# Mutating a minibinder against a Bacteroidota VOC family protein

Target, a VOC family protein from Bacteroidota: MKLRVARHTTDLGKIKAFYIDILGFELLGSFEAHDGYDGIFIGLPGKDWHLEFTVSADAPVHKPDEDDLLVLYPDGIGEYDDLIGRSSKANVPEVVAKNPYWQTNGRIFADPDGFGVCIVKPV

Starting minibinder: SERLRERLAGMSPRELFDVALEAARNDPEAIREYNREVRENAFSYTPEERHRMLVEKAAELVERAQ

Co-folded model of the target and the binder:
């Protein structure tokens, strides 16, 4: 089984800046003017998951709350430190976890649409 | 105060986050407001403007706690 997480957004450039330039994801594909949508696919090569972001003429209706997370599990402390370091260098704002589990197990950063991205520290 | 903001301006994003969290530790509403403002505004700014926003939010929470 493969997983795609598809989200509507307003600015593919901001999405690339966060997920590709800061988090180190790769652009896996893109399309323009496909039935009124432009989009990108981002993720990591060889993984059975990826993200899709699309823009269209109508604005997204986002209602994420503090419990709506993408949770990333780095493969080791080196990848964790790299992600944290790039996020810090770009001054990506950290947010306070609502669920106490994430206060001790990870750090949560806001993405361009206000969704939380939790980066878990490897054991 | 301007002295507080000058001190905070020399801090990293994580240090500013820790200041904000400590200042609002007994004020869940202030934490929710902080999270909302950060989430709504983070990518409206350049990295330098983002740091100034983080300084201001941390300073507001410190002053609110006094």
């Amino acid at each position: 089984m493969k997983l795609r997480v598809a989200r509507h957004t307003t600015d593919l450039g901001k999405i690339k800046a966060f997920y590709i330039d800061i988090l180190g994801f790769e652009l896996l594909g893109s399309f323009e003017a496909h039935d009124g949508y432009d989009g990108i696919f981002i993720g990591l090569p060889g993984k059975d998951w990826h993200l899709e972001f699309t823009v269209s003429a109508d604005a997204p209706v986002h209602k994420p709350d503090e419990d709506d997370l993408l949770v990333l599990y780095p493969d080791g402390i080196g990848e964790y430190d790299d992600l944290i370091g790039r996020s810090s260098k770009a001054n990506v704002p950290e947010v306070v976890a609502k669920n106490p589990y994430w206060q001790t197990n990870g750090r949560i950063f806001a993405d361009p649409d206000g969704f939380g991205v939790c980066i878990v520290k490897p054991v | 105060s301007e002295r507080l903001r000058e001190r905070l301006a020399g801090m990293s994003p994580r240090e500013l986050f820790d200041v904000a969290l400590e200042a609002a530790r007994n004020d869940p509403e202030a934490i929710r407001e902080y999270n909302r403002e950060v989430r709504e505004n983070a990518f409206s700014y350049t990295p330098e403007e983002r740091h100034r926003m983080l300084v201001e939010k941390a300073a507001e929470l410190v002053e609110r706690a006094q």

All structures and binding changes described here were predicted by a computational model, and none was observed in an experiment.

## R14V

Predicted affinity was lower with R14V. In the binder's second helix, R14 had formed a salt bridge with target E94 while lying against the like-charged target R107. Valine could offer neither the charge nor the reach. The mutant had no reliable modelled placement, so its contacts could not be assessed.

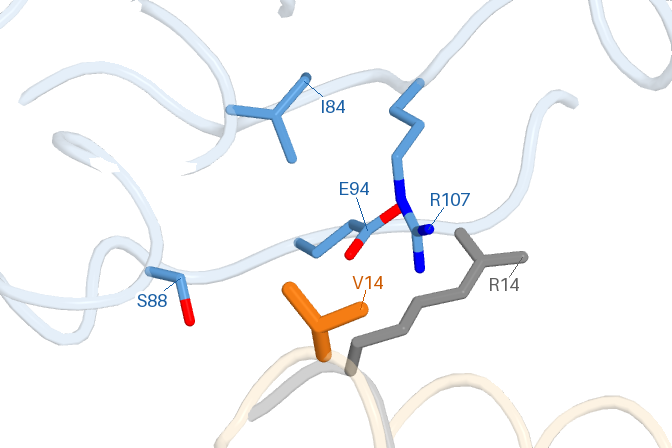
R14V is shown near target I84, S88, E94 and R107, with the old side chain gray, the new one orange and target residues blue. Throughout, dashed lines are the polar contacts of just the one model drawn; the text counts only contacts that most of the models share.

## A24G/F43Y

A24G/F43Y was predicted to boost binding and became the best design so far. Position 24, in helix 2, stayed out of steady contact. In helix 3, F43 had rested against target F18, V92, D111 and P112. Tyrosine kept the last two, exchanged the others for P93 and A110, and hydrogen-bonded to the A110 backbone. Anchoring the ring through its hydroxyl plausibly helped, although the two mutations were not separated.

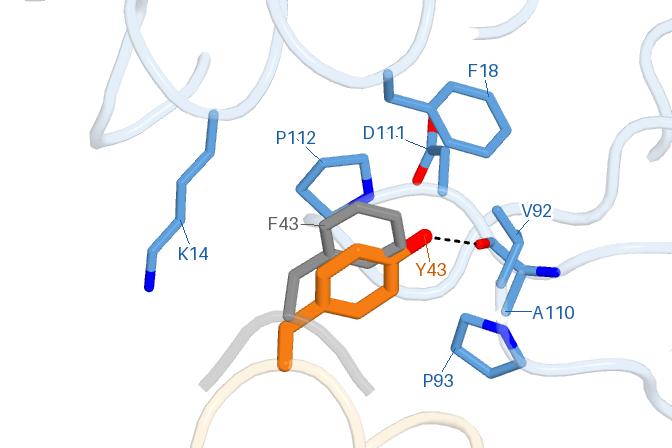
F43Y is shown with target residues including P93, A110, D111 and P112.

## R14G/R50Q

The R14G/R50Q mutant was a far poorer predicted binder. Glycine gave up the salt bridge to target E94 and the contact with R107. In helix 4, Q50 preserved arginine's hydrogen bond to the backbone of target N91. That makes the emptied position 14 the likelier cause, without proving it.

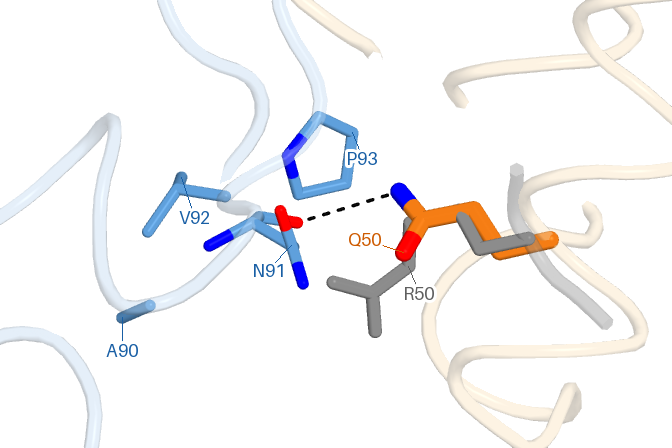
R50Q is shown beside target A90, N91, V92 and P93.

## N35T

N35T was predicted to diminish binding greatly. From helix 3, N35 had hydrogen-bonded to target E66 and the V96 backbone while nestling against V95. Threonine is also polar, but its shorter, branched side chain probably could not bridge the two loops as the amide had. The model found no dependable arrangement for the complex.

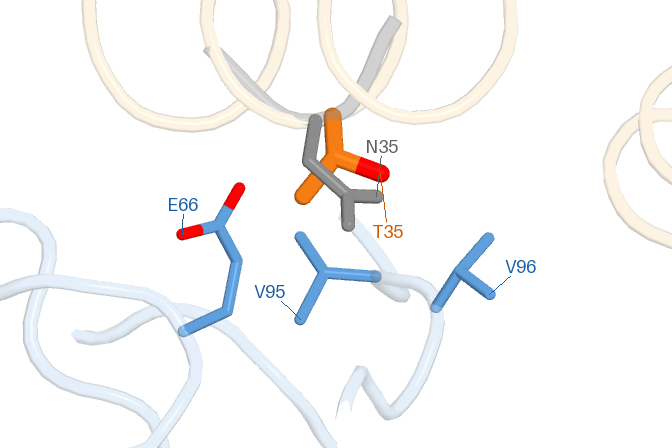
N35T is shown with target E66, V95 and V96.

## F17L/R50N

With F17L/R50N, predicted affinity fell. The F17 ring in helix 2 had covered target E94, V95 and V96, whereas leucine reached only the first two. N50, much shorter than arginine, lost the hydrogen bond to the target N91 backbone. Either shortening could have been responsible.

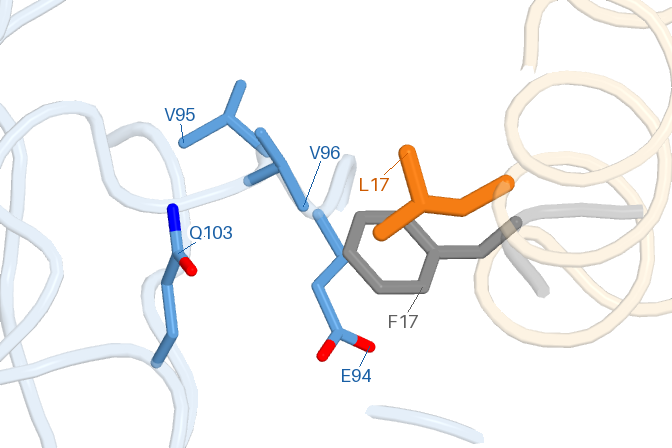
F17L is shown near target E94, V95, V96 and Q103.

## R14I

R14I was superior by the computed score and became the best design so far. Isoleucine surrendered the salt bridge to target E94, but settled against I84 and S88 on a target helix and still touched R107. Binder D18 now formed a salt bridge with R107, and binder P13 reached S88.

Removing a positive charge beside R107 may have freed it to pair with D18. Charge removal alone seems insufficient, since valine had fared worse in the starting design. Isoleucine's extra carbon probably filled the site better.

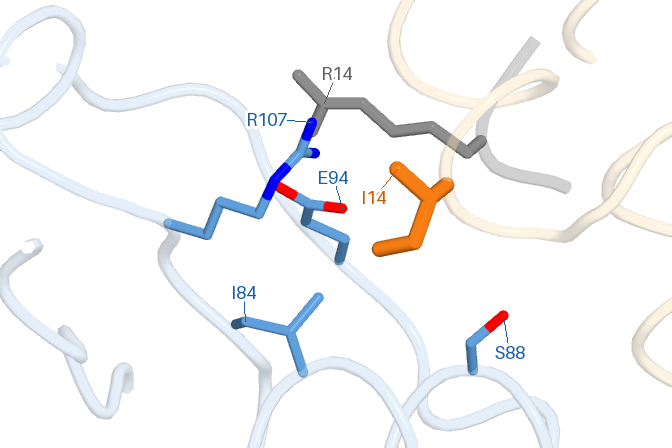
R14I is shown among target I84, S88, E94 and R107.

## N35L/Y43H

Predicted affinity was far lower for N35L/Y43H, which could not be placed on the target with confidence. Leucine resembles asparagine in size but cannot make its hydrogen bonds to target E66 and V96. Histidine is shorter than tyrosine and may have missed the target A110 backbone. Their separate costs remained unknown.

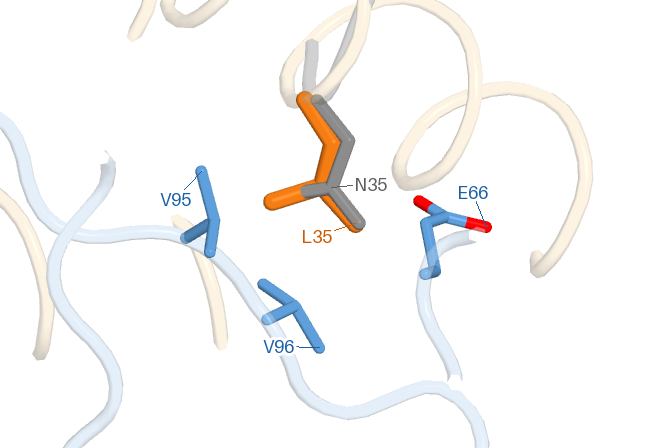
N35L, overlaid on the earlier design's pose, is shown with target E66, V95 and V96.

## I14V/D18G

I14V/D18G made a poorer predicted binder. Of isoleucine's three target neighbours, I84, S88 and R107, valine retained only S88. Glycine at position 18, one turn along helix 2, removed the salt bridge to R107. A new bridge between binder R32 and target E66 apparently did not compensate.

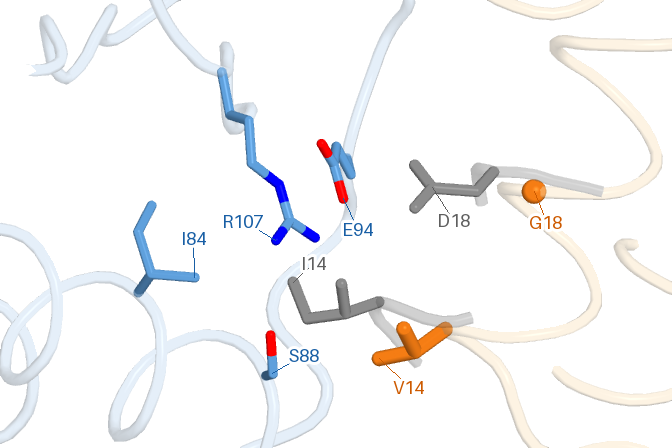
I14V/D18G is shown near target I84, S88, E94 and R107.

## S12A

S12A left predicted affinity essentially unchanged and was not carried forward. In the loop preceding helix 2, serine and alanine both merely grazed target S88, suggesting that the hydroxyl contributed little. A new hydrogen bond from the binder's I14 backbone to target R107 brought no clear benefit.

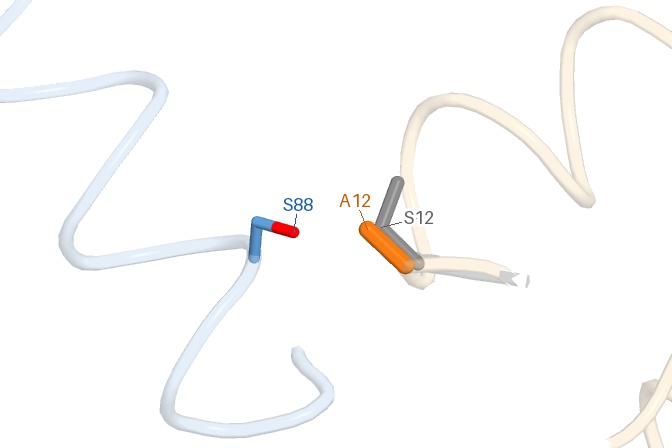
S12A is shown beside target S88.

## Y43R

The Y43R mutant was far inferior by the computed score, and its position on the target was uncertain. Tyrosine had fitted against target P93, A110, D111 and P112. Arginine might seem attractive near the acidic D111, but a flexible, charged chain probably substituted badly for a ring beside two prolines.

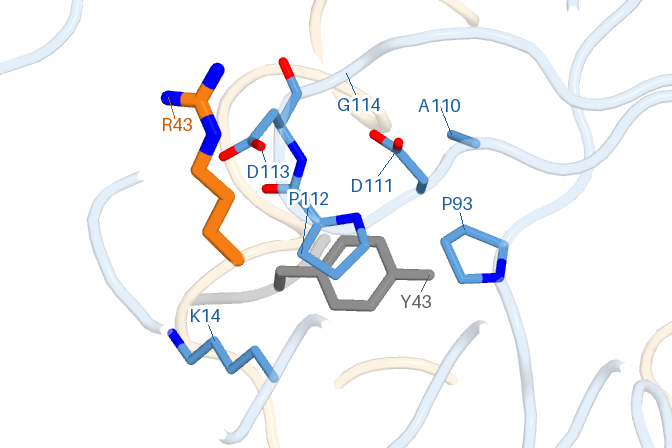
Y43R, overlaid on the earlier design's pose, is shown with target residues including P93, A110, D111 and P112.

## D18A

D18A sharply lowered predicted affinity. Alanine lost the salt bridge to target R107 and made no steady contact of its own. Binder I14 also came away from target I84 and R107, and binder P13 from S88, so the aspartate seemed to hold this stretch of helix in place. The contacts did not explain why this cost more than I14V/D18G.

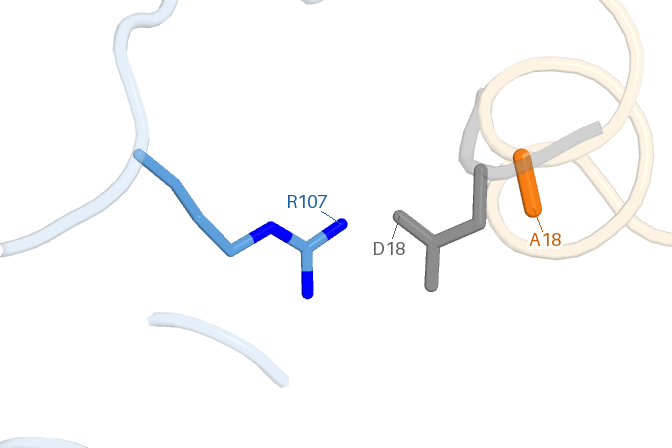
D18A is shown opposite target R107.

## Y43M

Y43M was predicted to diminish binding severely. Methionine kept only target P112 from tyrosine's neighbours and could not supply the hydrogen bond to the A110 backbone. Binder A42 also lost touch with target P93. Although hydrogen bonds appeared elsewhere, hydrophobic character alone did not seem to satisfy this site.

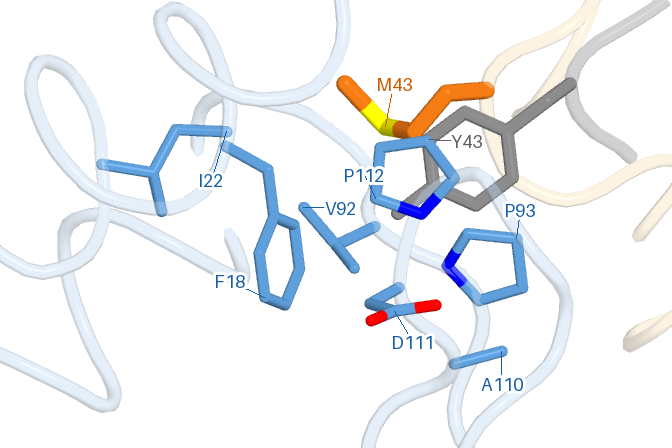
Y43M is shown with target residues including P93, A110, D111 and P112.

## D18V/R39K

The D18V/R39K mutant had much lower predicted affinity and no trustworthy modelled complex. Valine removed the charge that had paired with target R107. In helix 3, R39 had hydrogen-bonded to the backbones of target P64 and G114, a span that lysine's single amino group might struggle to cover. Since D18A had been very costly alone, little could be concluded about lysine.

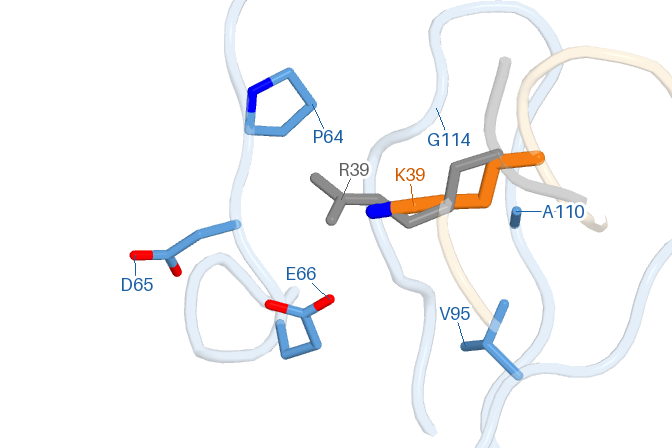
R39K is shown with target residues including P64, E66 and G114.

## D18Y

D18Y produced a much poorer predicted binder. Tyrosine only brushed target R107, where aspartate had formed a salt bridge, and binder I14 lost target I84 and S88. With both small and large neutral replacements faring badly, the negative charge was probably what mattered.

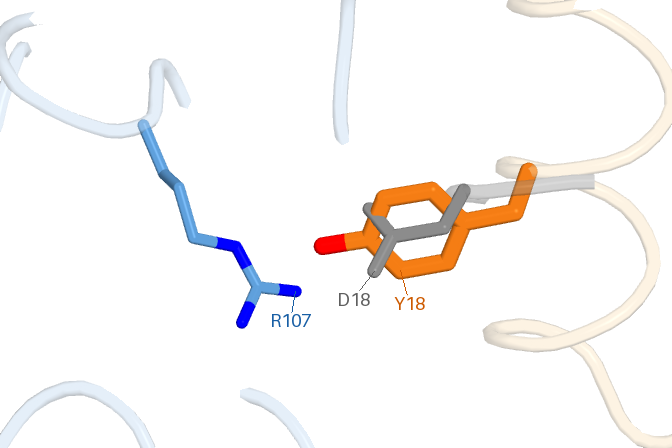
D18Y is shown next to target R107.

## P13A/I14R

P13A/I14R was inferior by the computed score. Near the start of helix 2, alanine kept proline's contact with target N91 but lost S88. The restored R14 left target I84 and S88 and again sat by the like-charged R107, this time without a salt bridge to E94. This agreed with the earlier preference for isoleucine, though alanine may have contributed.

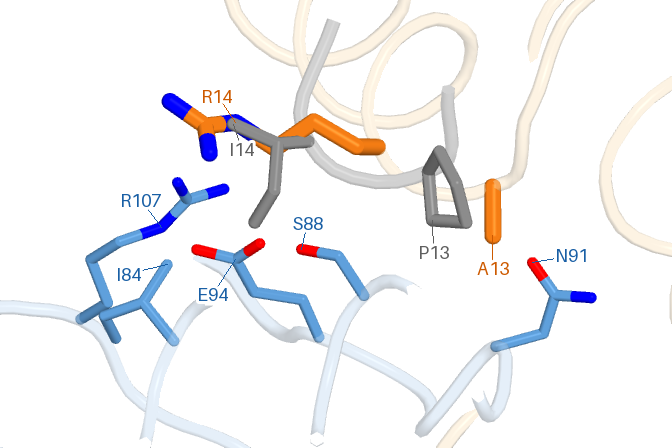
P13A/I14R is shown with target I84, S88, N91, E94 and R107.

## P13S

Predicted affinity was higher with P13S, which was carried forward. Serine, like alanine, touched target N91 but not S88, so the gain probably arose indirectly. Binder I14 now also reached target F109, R39 met V95, and the P47 backbone regained a hydrogen bond to N91 present in the starting design. Replacing the rigid proline may have let the helices settle more closely.

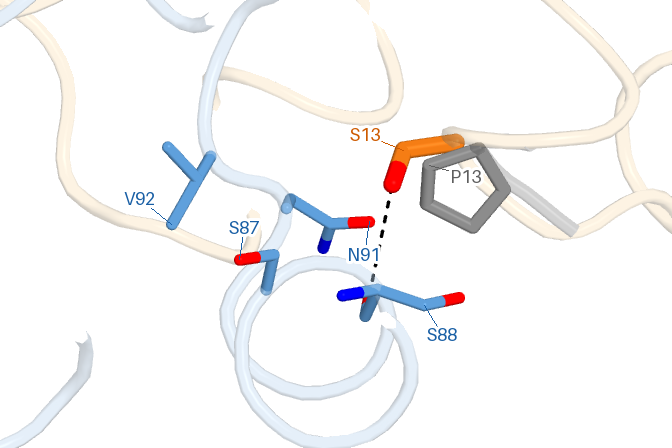
P13S is shown near target S87, S88, N91 and V92.

## The resulting design

The best design overall carried P13S/R14I/A24G/F43Y. It was a far better predicted binder than the starting design, and its interface was modelled with confidence.

Final sequence: SERLRERLAGMSSIELFDVALEAGRNDPEAIREYNREVRENAYSYTPEERHRMLVEKAAELVERAQ

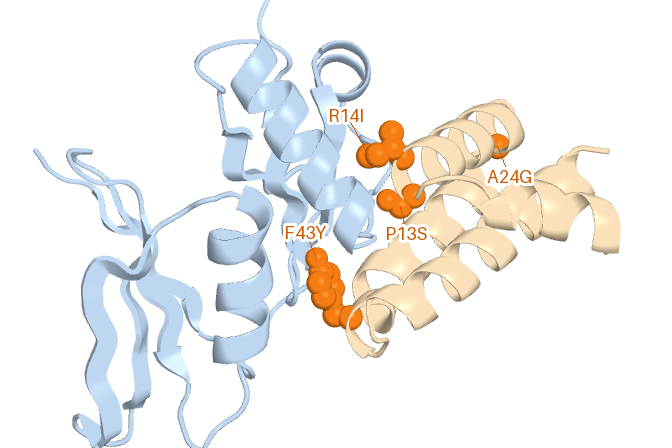
The whole final complex is shown with the target pale blue, the binder pale orange and the side chains that differ from the start as orange spheres.

## What this target wants from a binder

On helix 2, the predictions favor isoleucine at binder position 14, against target I84, S88, R107 and F109, together with aspartate at 18 to pair with R107. Serine was preferred to proline at 13, while position 12 accepted serine or alanine.

On helix 3, they favor asparagine at 35, bonding to target E66 and the V96 backbone, and tyrosine at 43, lying against P93 and P112 and bonding to the A110 backbone.

Binder F17, L21, I31, V38 and A42 formed a nonpolar surface over the target loop from P93 to V96, and R39 and R50 bonded to target backbone. These are reasonable to keep, but they were changed only in combination or not at all.

The predictions argue against arginine or a side chain smaller than isoleucine at 14, a neutral residue at 18, threonine at 35, and a flexible chain in place of the ring at 43.